Side-chain swaps in a nanobody against a Shewanella GIY-YIG protein

The target was a GIY-YIG domain-containing protein from Shewanella, possibly a single domain of it.

Target sequence: MTTSKKPAIVASAWFLYMVKCHNGHLYTGVTTDVSRRFAEHQAGGVKAAKFLKGKGPLTLVYQESQPDRSRALKREIAVKKLTRKQKLAMIASYENAQAKAT

Starting nanobody (VHH), numbered sequentially along the chain: EVQLVESGGGVVQPGGSLRLSCAASGFTISDYNMAWYRQAAGIERELIASIDVVGFADYVDSVKGRFTISRDNSENTMYLQMNSLRAEDTGLYYCARMAFTPGGSAYWGQGTLVTVSS

Backbone model:
Amino acid sequence: MTTSKKPAIVASAWFLYMVKCHNGHLYTGVTTDVSRRFAEHQAGGVKAAKFLKGKGPLTLVYQESQPDRSRALKREIAVKKLTRKQKLAMIASYENAQAKAT
Amino acid sequence: EVQLVESGGGVVQPGGSLRLSCAASGFTISDYNMAWYRQAAGIERELIASIDVVGFADYVDSVKGRFTISRDNSENTMYLQMNSLRAEDTGLYYCARMAFTPGGSAYWGQGTLVTVSS
């Protein structure tokens, strides 16, 4: 029996993520590599998003897999329209899931 | 342990309806982004519907308007209501708990078969 051979949802190349600024503002983006993209934002150079420059310290507070670029971009639009309360609910669920994974 | 069990598949004529169920155990479905995937013969699985923790549902264009994803938190069960079925909807349907991170675990059920034949 191959019960342990369930495929991962993704060999995903794309992710949606959120970054919290020092003042509590939330930034939403998409990328193929969350760790790299977040490091670019933290460094504050030419690769950092204009919205995030000068707003450190930054915290990576959320991420989720998306199956491809098109779905990630559509998801980004949808998430940017959510209220702050809804975004905080997403972050809380993410934090709870990460705590249970340990 | 995390388990997902799909049910509700069967043989149906074009234009017909089916409701798929995904019973979850070992976690609370309202805490995760959940999805339905389908796999036709010879094709990679495709995500067709998803629902996030705030209740936002999204669909691939080919099923939009015909399929509805929902969940019943008291039963820890997710559903896919499929209306106006077409032959191209034939395939194996999987529910999935979406991973948050690349290193996170994705969980899938074993699938339920939907056959739409004239």

The site centred on a target strand, Tyr62 to Ser65, and the helices near it. These offered a basic patch (Arg71, Lys74, Arg75) and an uncharged surface (Met90, Ser93, Tyr94, Ala97). All structures and outcomes here were predicted by a model, and none was measured. Each trial was made from the best design so far and compared with it.

The first trial combined V53H in CDR2 with F100T in CDR3, and was predicted to bind far worse. Val53 had rested on the target's Met90 and Ser93. Phe100 had lain against the target's Tyr62, Tyr94 and Ala97 and paired backbones with its Glu64. The variant could not be placed reliably. Making both hydrophobic side chains polar probably cost packing, but neither swap could be blamed alone.

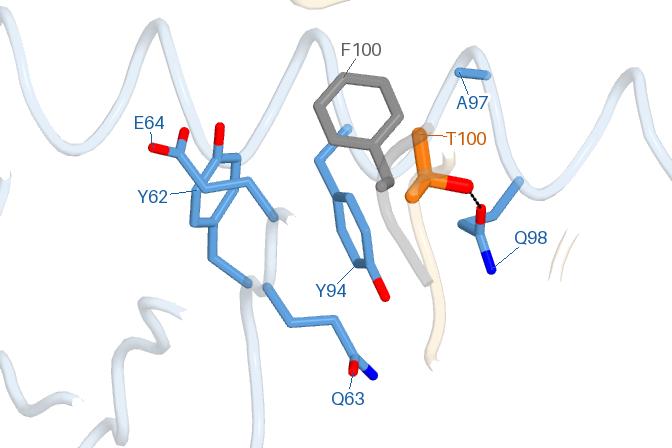
F100T near target Tyr62, Glu64, Tyr94 and Ala97, with the old side chain gray, the new one orange and target residues blue. The close-ups each come from a single predicted structure, whose polar contacts are dashed; a bond that most other predictions lack is treated as absent in the text.

Trial 2 made the CDR2 swaps S50I and D52T, and predicted affinity decreased sharply. Ser50 had no stable contact, whereas Asp52 had formed a salt bridge with the target's Arg75. With no dependable model of the new complex, the cause remained open.

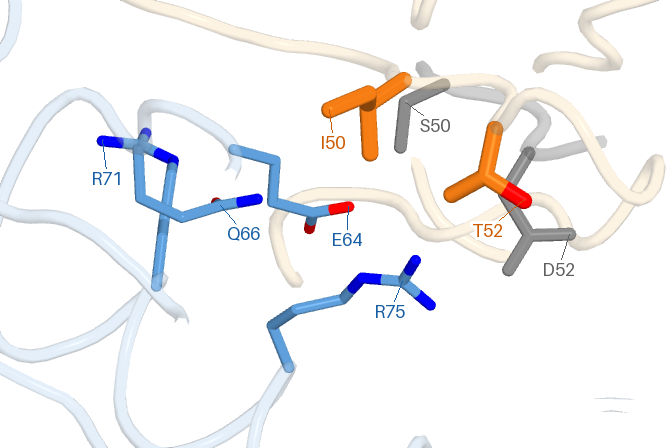
D52T and S50I near target Glu64, Gln66, Arg71 and Arg75.

In trial 3, V54Q in CDR2 came out behind in the prediction. Valine had packed against the target's Leu82 and Gln86, while glutamine met Gln86 and Met90. Framework Tyr37 also lost the target's Ile9. A polar amide may suit this partly greasy spot less well than a compact hydrocarbon.

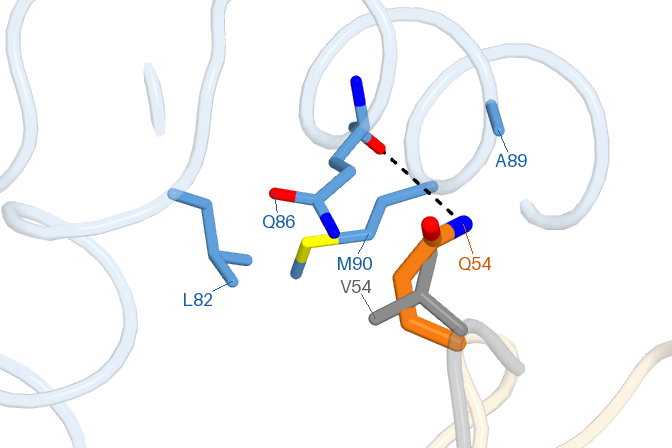
V54Q near target Leu82, Gln86, Ala89 and Met90.

Trial 4, G104S in CDR3, left predicted affinity about the same. Neither glycine nor the short serine made lasting contact with the target, and the swap was not kept.

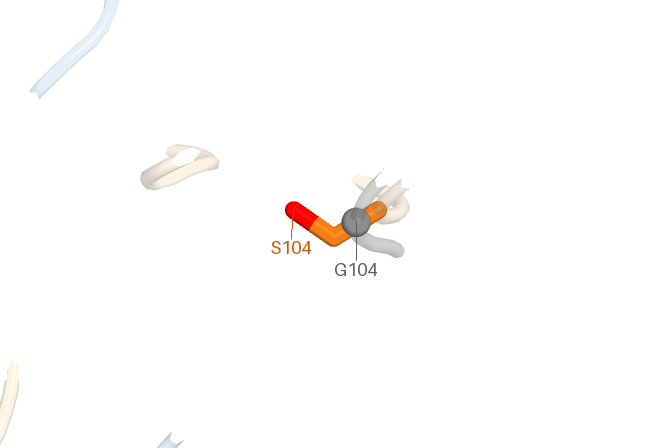
G104S, with no target residue close enough to be drawn.

Trial 5 tested T101K in CDR3, which came out about level in the prediction. Lysine kept the contact with the target's Gln63 and traded Tyr94 for Gln98. The binder's Phe100 gained a backbone hydrogen bond to target Ser65, while its Tyr37 and Val54 lost target Ile9 and Leu82, respectively. Gains and losses may have cancelled, and the starting design stayed.

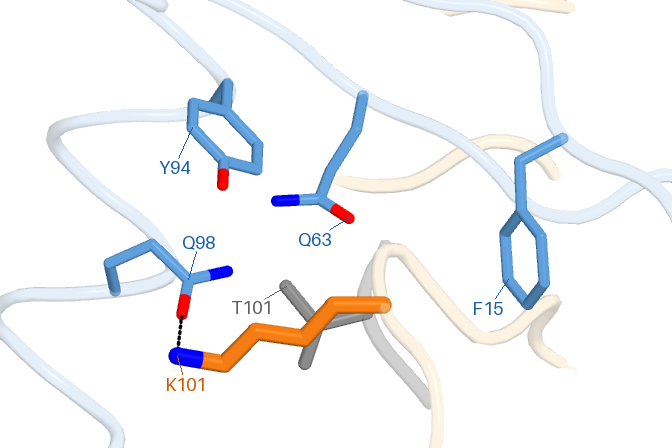
T101K near target Phe15, Gln63, Tyr94 and Gln98.

With G104E in trial 6, the modelled interaction got stronger. Where glycine had no steady partner, glutamate hydrogen-bonded to the target's Gln98. As in trial 5, binder Phe100 gained its bond to target Ser65 and binder Tyr37 lost target Ile9. Those shifts had brought no net gain there, so the likelier explanation was that glutamate reached a partner that serine could not. G104E was carried forward.

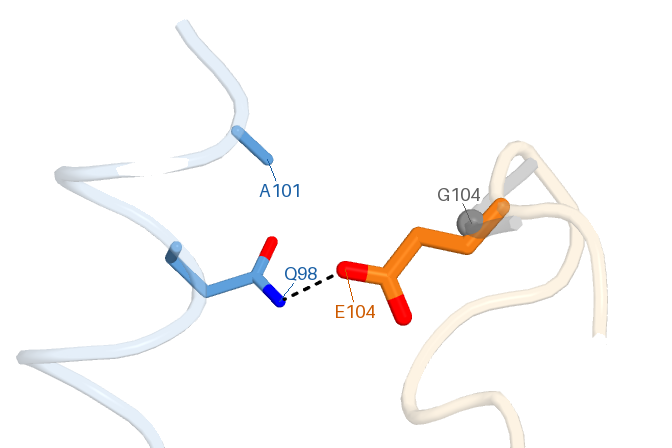
G104E near target Gln98 and Ala101.

Trial 7, F56N in CDR2, was predicted to bind about as well as the best design so far. The ring had leaned on the target's Ala78, while asparagine only grazed Ala78 and Arg75. The ring apparently contributed little, and the swap was set aside.

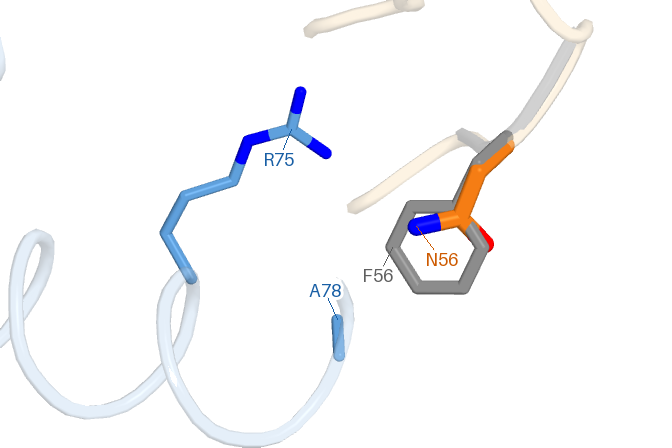
F56N near target Arg75 and Ala78.

In trial 8, F100L left the modelled interaction about unchanged. Leucine still packed against the target's Glu64 and Tyr94 but lost Tyr62 and Ala97, and its backbone bond moved from Ser65 to Glu64. The binder's Asn33 and Ala99 lost hydrogen bonds to the target strand, while its Trp108 gained contact with target Ile9. A smaller hydrophobic residue seemed adequate here, though Phe100 stayed.

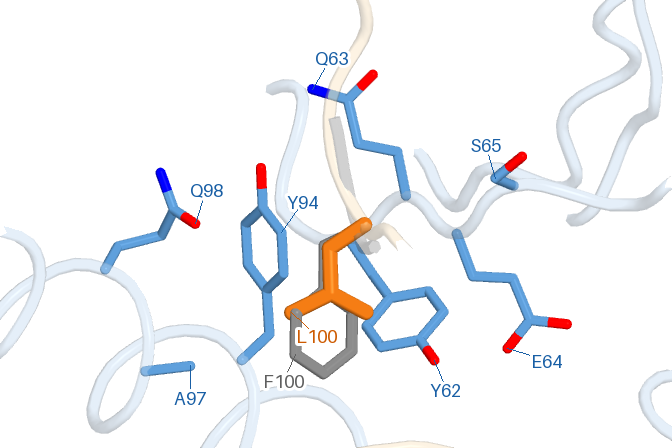
F100L near target Tyr62, Glu64, Ser65, Tyr94 and Ala97.

Trial 9 paired F56N with A106T in CDR3, and predicted affinity increased. Asn56 again only grazed the target, and Thr106, like the alanine before it, just brushed the target's Lys6. Binder Thr101 lost contact with target Tyr94. Since F56N alone had been neutral, the gain pointed to A106T or to the combination, but the contacts did not explain it. Both swaps were kept.

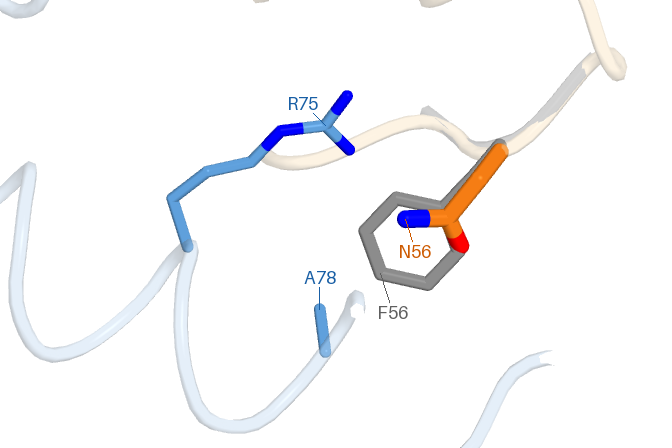
F56N beside target Arg75 and Ala78.

Trial 10 made E104G and S105E in CDR3, and came out far behind in the prediction. Restoring glycine removed the hydrogen bond to the target's Gln98, and Glu105 lost serine's faint contact with target Lys6. The backbone bond between binder Phe100 and target Ser65 also went. Undoing G104E plausibly mattered, although the share due to S105E was unknown.

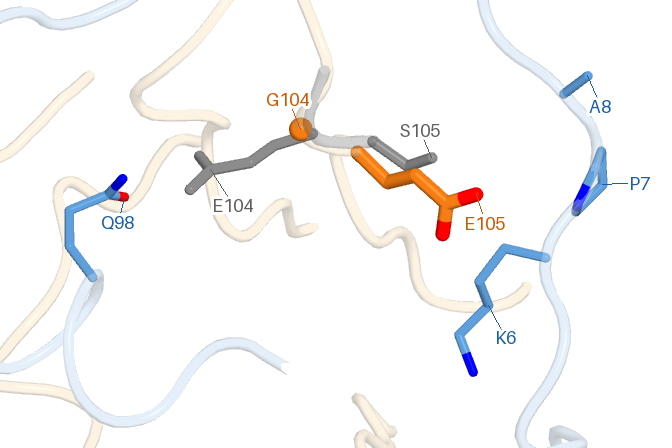
S105E and E104G near target Lys6, Pro7, Ala8 and Gln98.

With F100I in trial 11, the modelled interaction got much weaker. Phenylalanine had covered the target's Tyr62, Gln63, Glu64, Tyr94 and Ala97 and paired backbones with Ser65. Isoleucine kept only Tyr94. The binder's Asn33 and Glu104 also lost their hydrogen bonds to target Tyr62 and Gln98. Leucine, an isomer, had been tolerated, so shape probably mattered more than size. Isoleucine branches at the beta carbon, as does the threonine of trial 1, and bulk so near the backbone may keep the loop from settling against the strand.

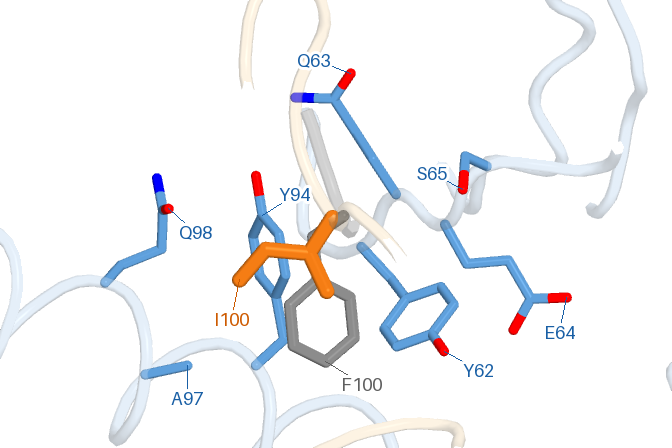
F100I near target Tyr62, Glu64, Ser65, Tyr94 and Ala97.

Trial 12 joined D31K in CDR1 with E104G, and was predicted to bind far worse. Asp31 had made a hydrogen bond to the target's Asn96 and a salt bridge with its Lys100, whereas lysine only skimmed Ser93 and Asn96. Gly104 gave up the bond to target Gln98. Binder Val53 lost target Ser93, and binder Phe100 lost its packing on Glu64 and its backbone pairing with Ser65. Charge reversal near a target lysine could well have hurt, but D31K was not tested alone.

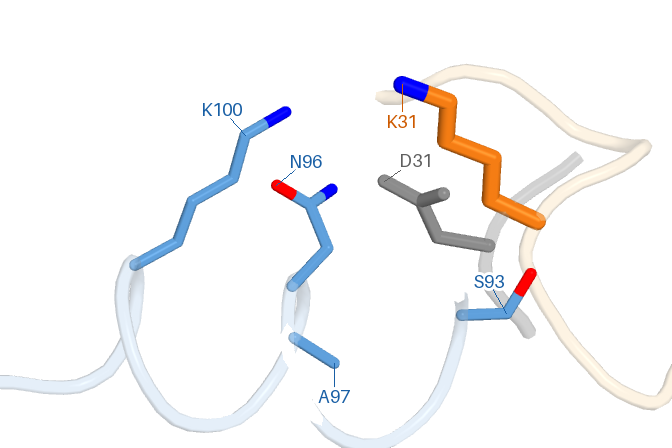
D31K near target Ser93, Asn96, Ala97 and Lys100.

In trial 13, V53K decreased predicted affinity greatly. Valine had sat against the target's Met90 and Ser93, and the lysine variant gave no trustworthy binding geometry. Burying a charge against an uncharged surface is costly, which was a likely reason.

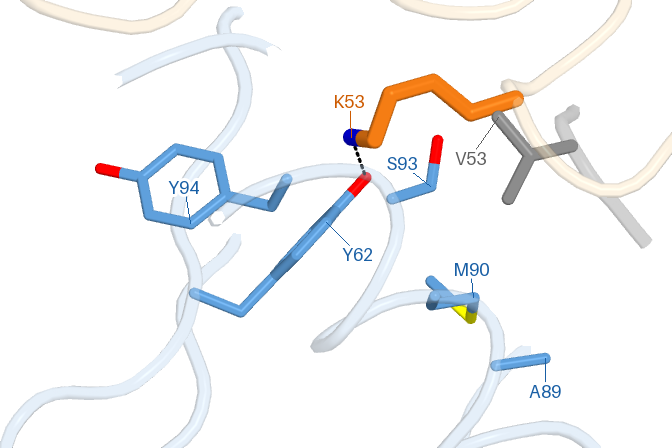
V53K near target Tyr62, Met90, Ser93 and Tyr94.

Trial 14 combined D52K with T101L and fell far behind in the prediction. Asp52 had paired with the target's Arg75, and Thr101 had touched its Gln63. The new contacts were too uncertain to read. Repulsion between lysine and Arg75 was a reasonable suspect, though the leucine could not be cleared.

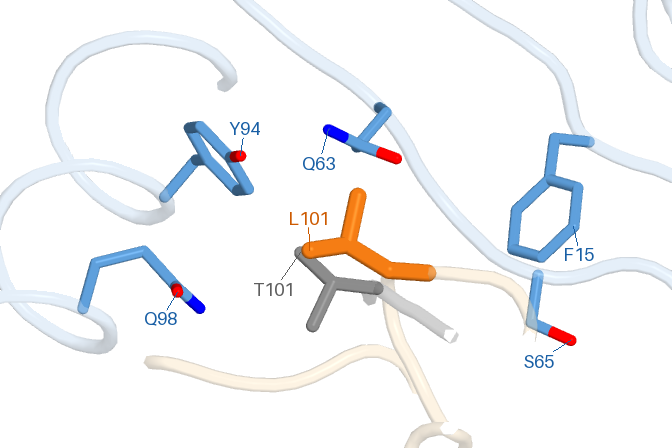
T101L, with the variant laid onto the earlier design's pose, near target Phe15, Gln63, Ser65 and Tyr94.

Trial 15, D52Y, made little difference to predicted affinity. Tyrosine gave up the salt bridge but still lay against the target's Arg75 and added a hydrogen bond to its Gln66. The binder's Val53 and Glu104 lost target Met90 and Gln98, respectively. The salt bridge thus appeared replaceable, perhaps because aromatic rings also sit well against arginine. Asp52 was retained.

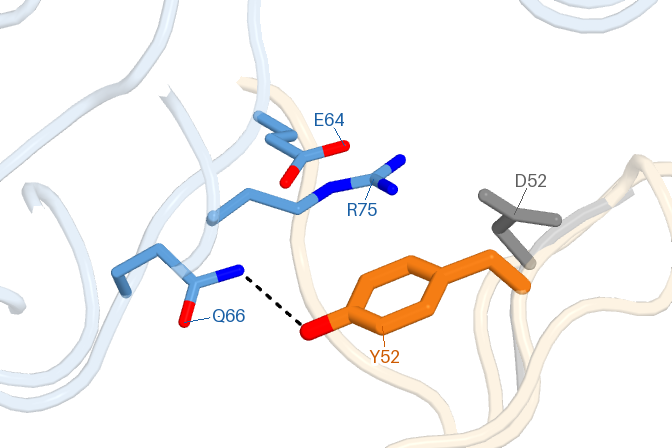
D52Y near target Glu64, Gln66 and Arg75.

Trial 16, V53M, was predicted to bind better. Methionine kept valine's contacts with the target's Met90 and Ser93 and also reached Tyr62, although binder Asn33 lost its hydrogen bond to that tyrosine. A long, flexible, nonpolar chain probably filled the space more fully than valine, without the charge that lysine had brought. The swap was kept.

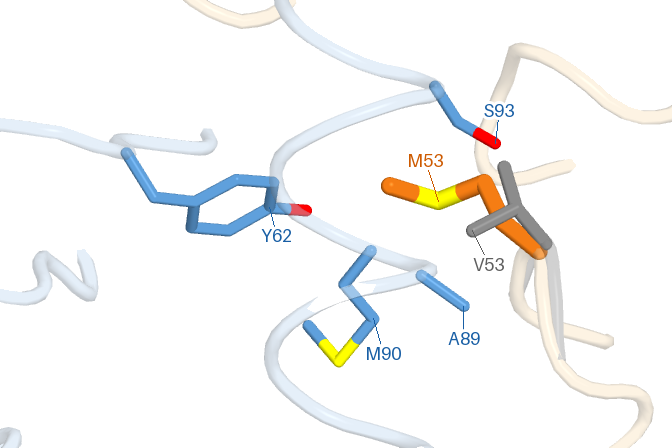
V53M near target Tyr62, Ala89, Met90 and Ser93.

The best design overall carried V53M, F56N, G104E and A106T. It was predicted to bind far better than the start, and its interface was modelled with confidence.

Final sequence: EVQLVESGGGVVQPGGSLRLSCAASGFTISDYNMAWYRQAAGIERELIASIDMVGNADYVDSVKGRFTISRDNSENTMYLQMNSLRAEDTGLYYCARMAFTPGESTYWGQGTLVTVSS

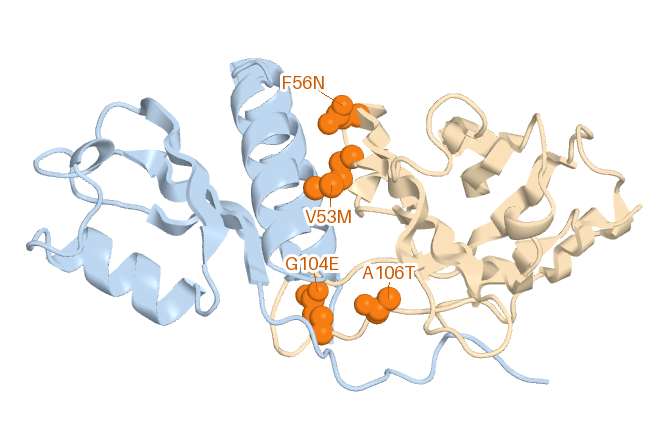
The whole final complex, with the target pale blue, the binder pale orange and the side chains that differ from the start as orange spheres.

Taken together, the predictions favored hydrophobic side chains at binder positions 53 and 100, facing the target's Tyr62 and the helix from Met90 to Ala97. Methionine did best at 53. Phenylalanine or leucine served at 100, with the backbone hydrogen-bonded to the target strand. Around this core, they favored valine over glutamine at 54, aspartate or tyrosine at 52 against target Arg75, and glutamate at 104 reaching target Gln98. Binder Asn33 and Asp58 kept polar links to target Glu64 and Lys74 but were never varied. Position 56 tolerated asparagine and 101 tolerated lysine, while threonine at 106 helped alongside Asn56 for no clear reason.

The clearest things to avoid, by these predictions, were lysine at 53 and beta-branched isoleucine at 100. Lysine at 31 or 52, facing the target's own positive charges, also looked unfavorable, although that evidence came only from paired swaps.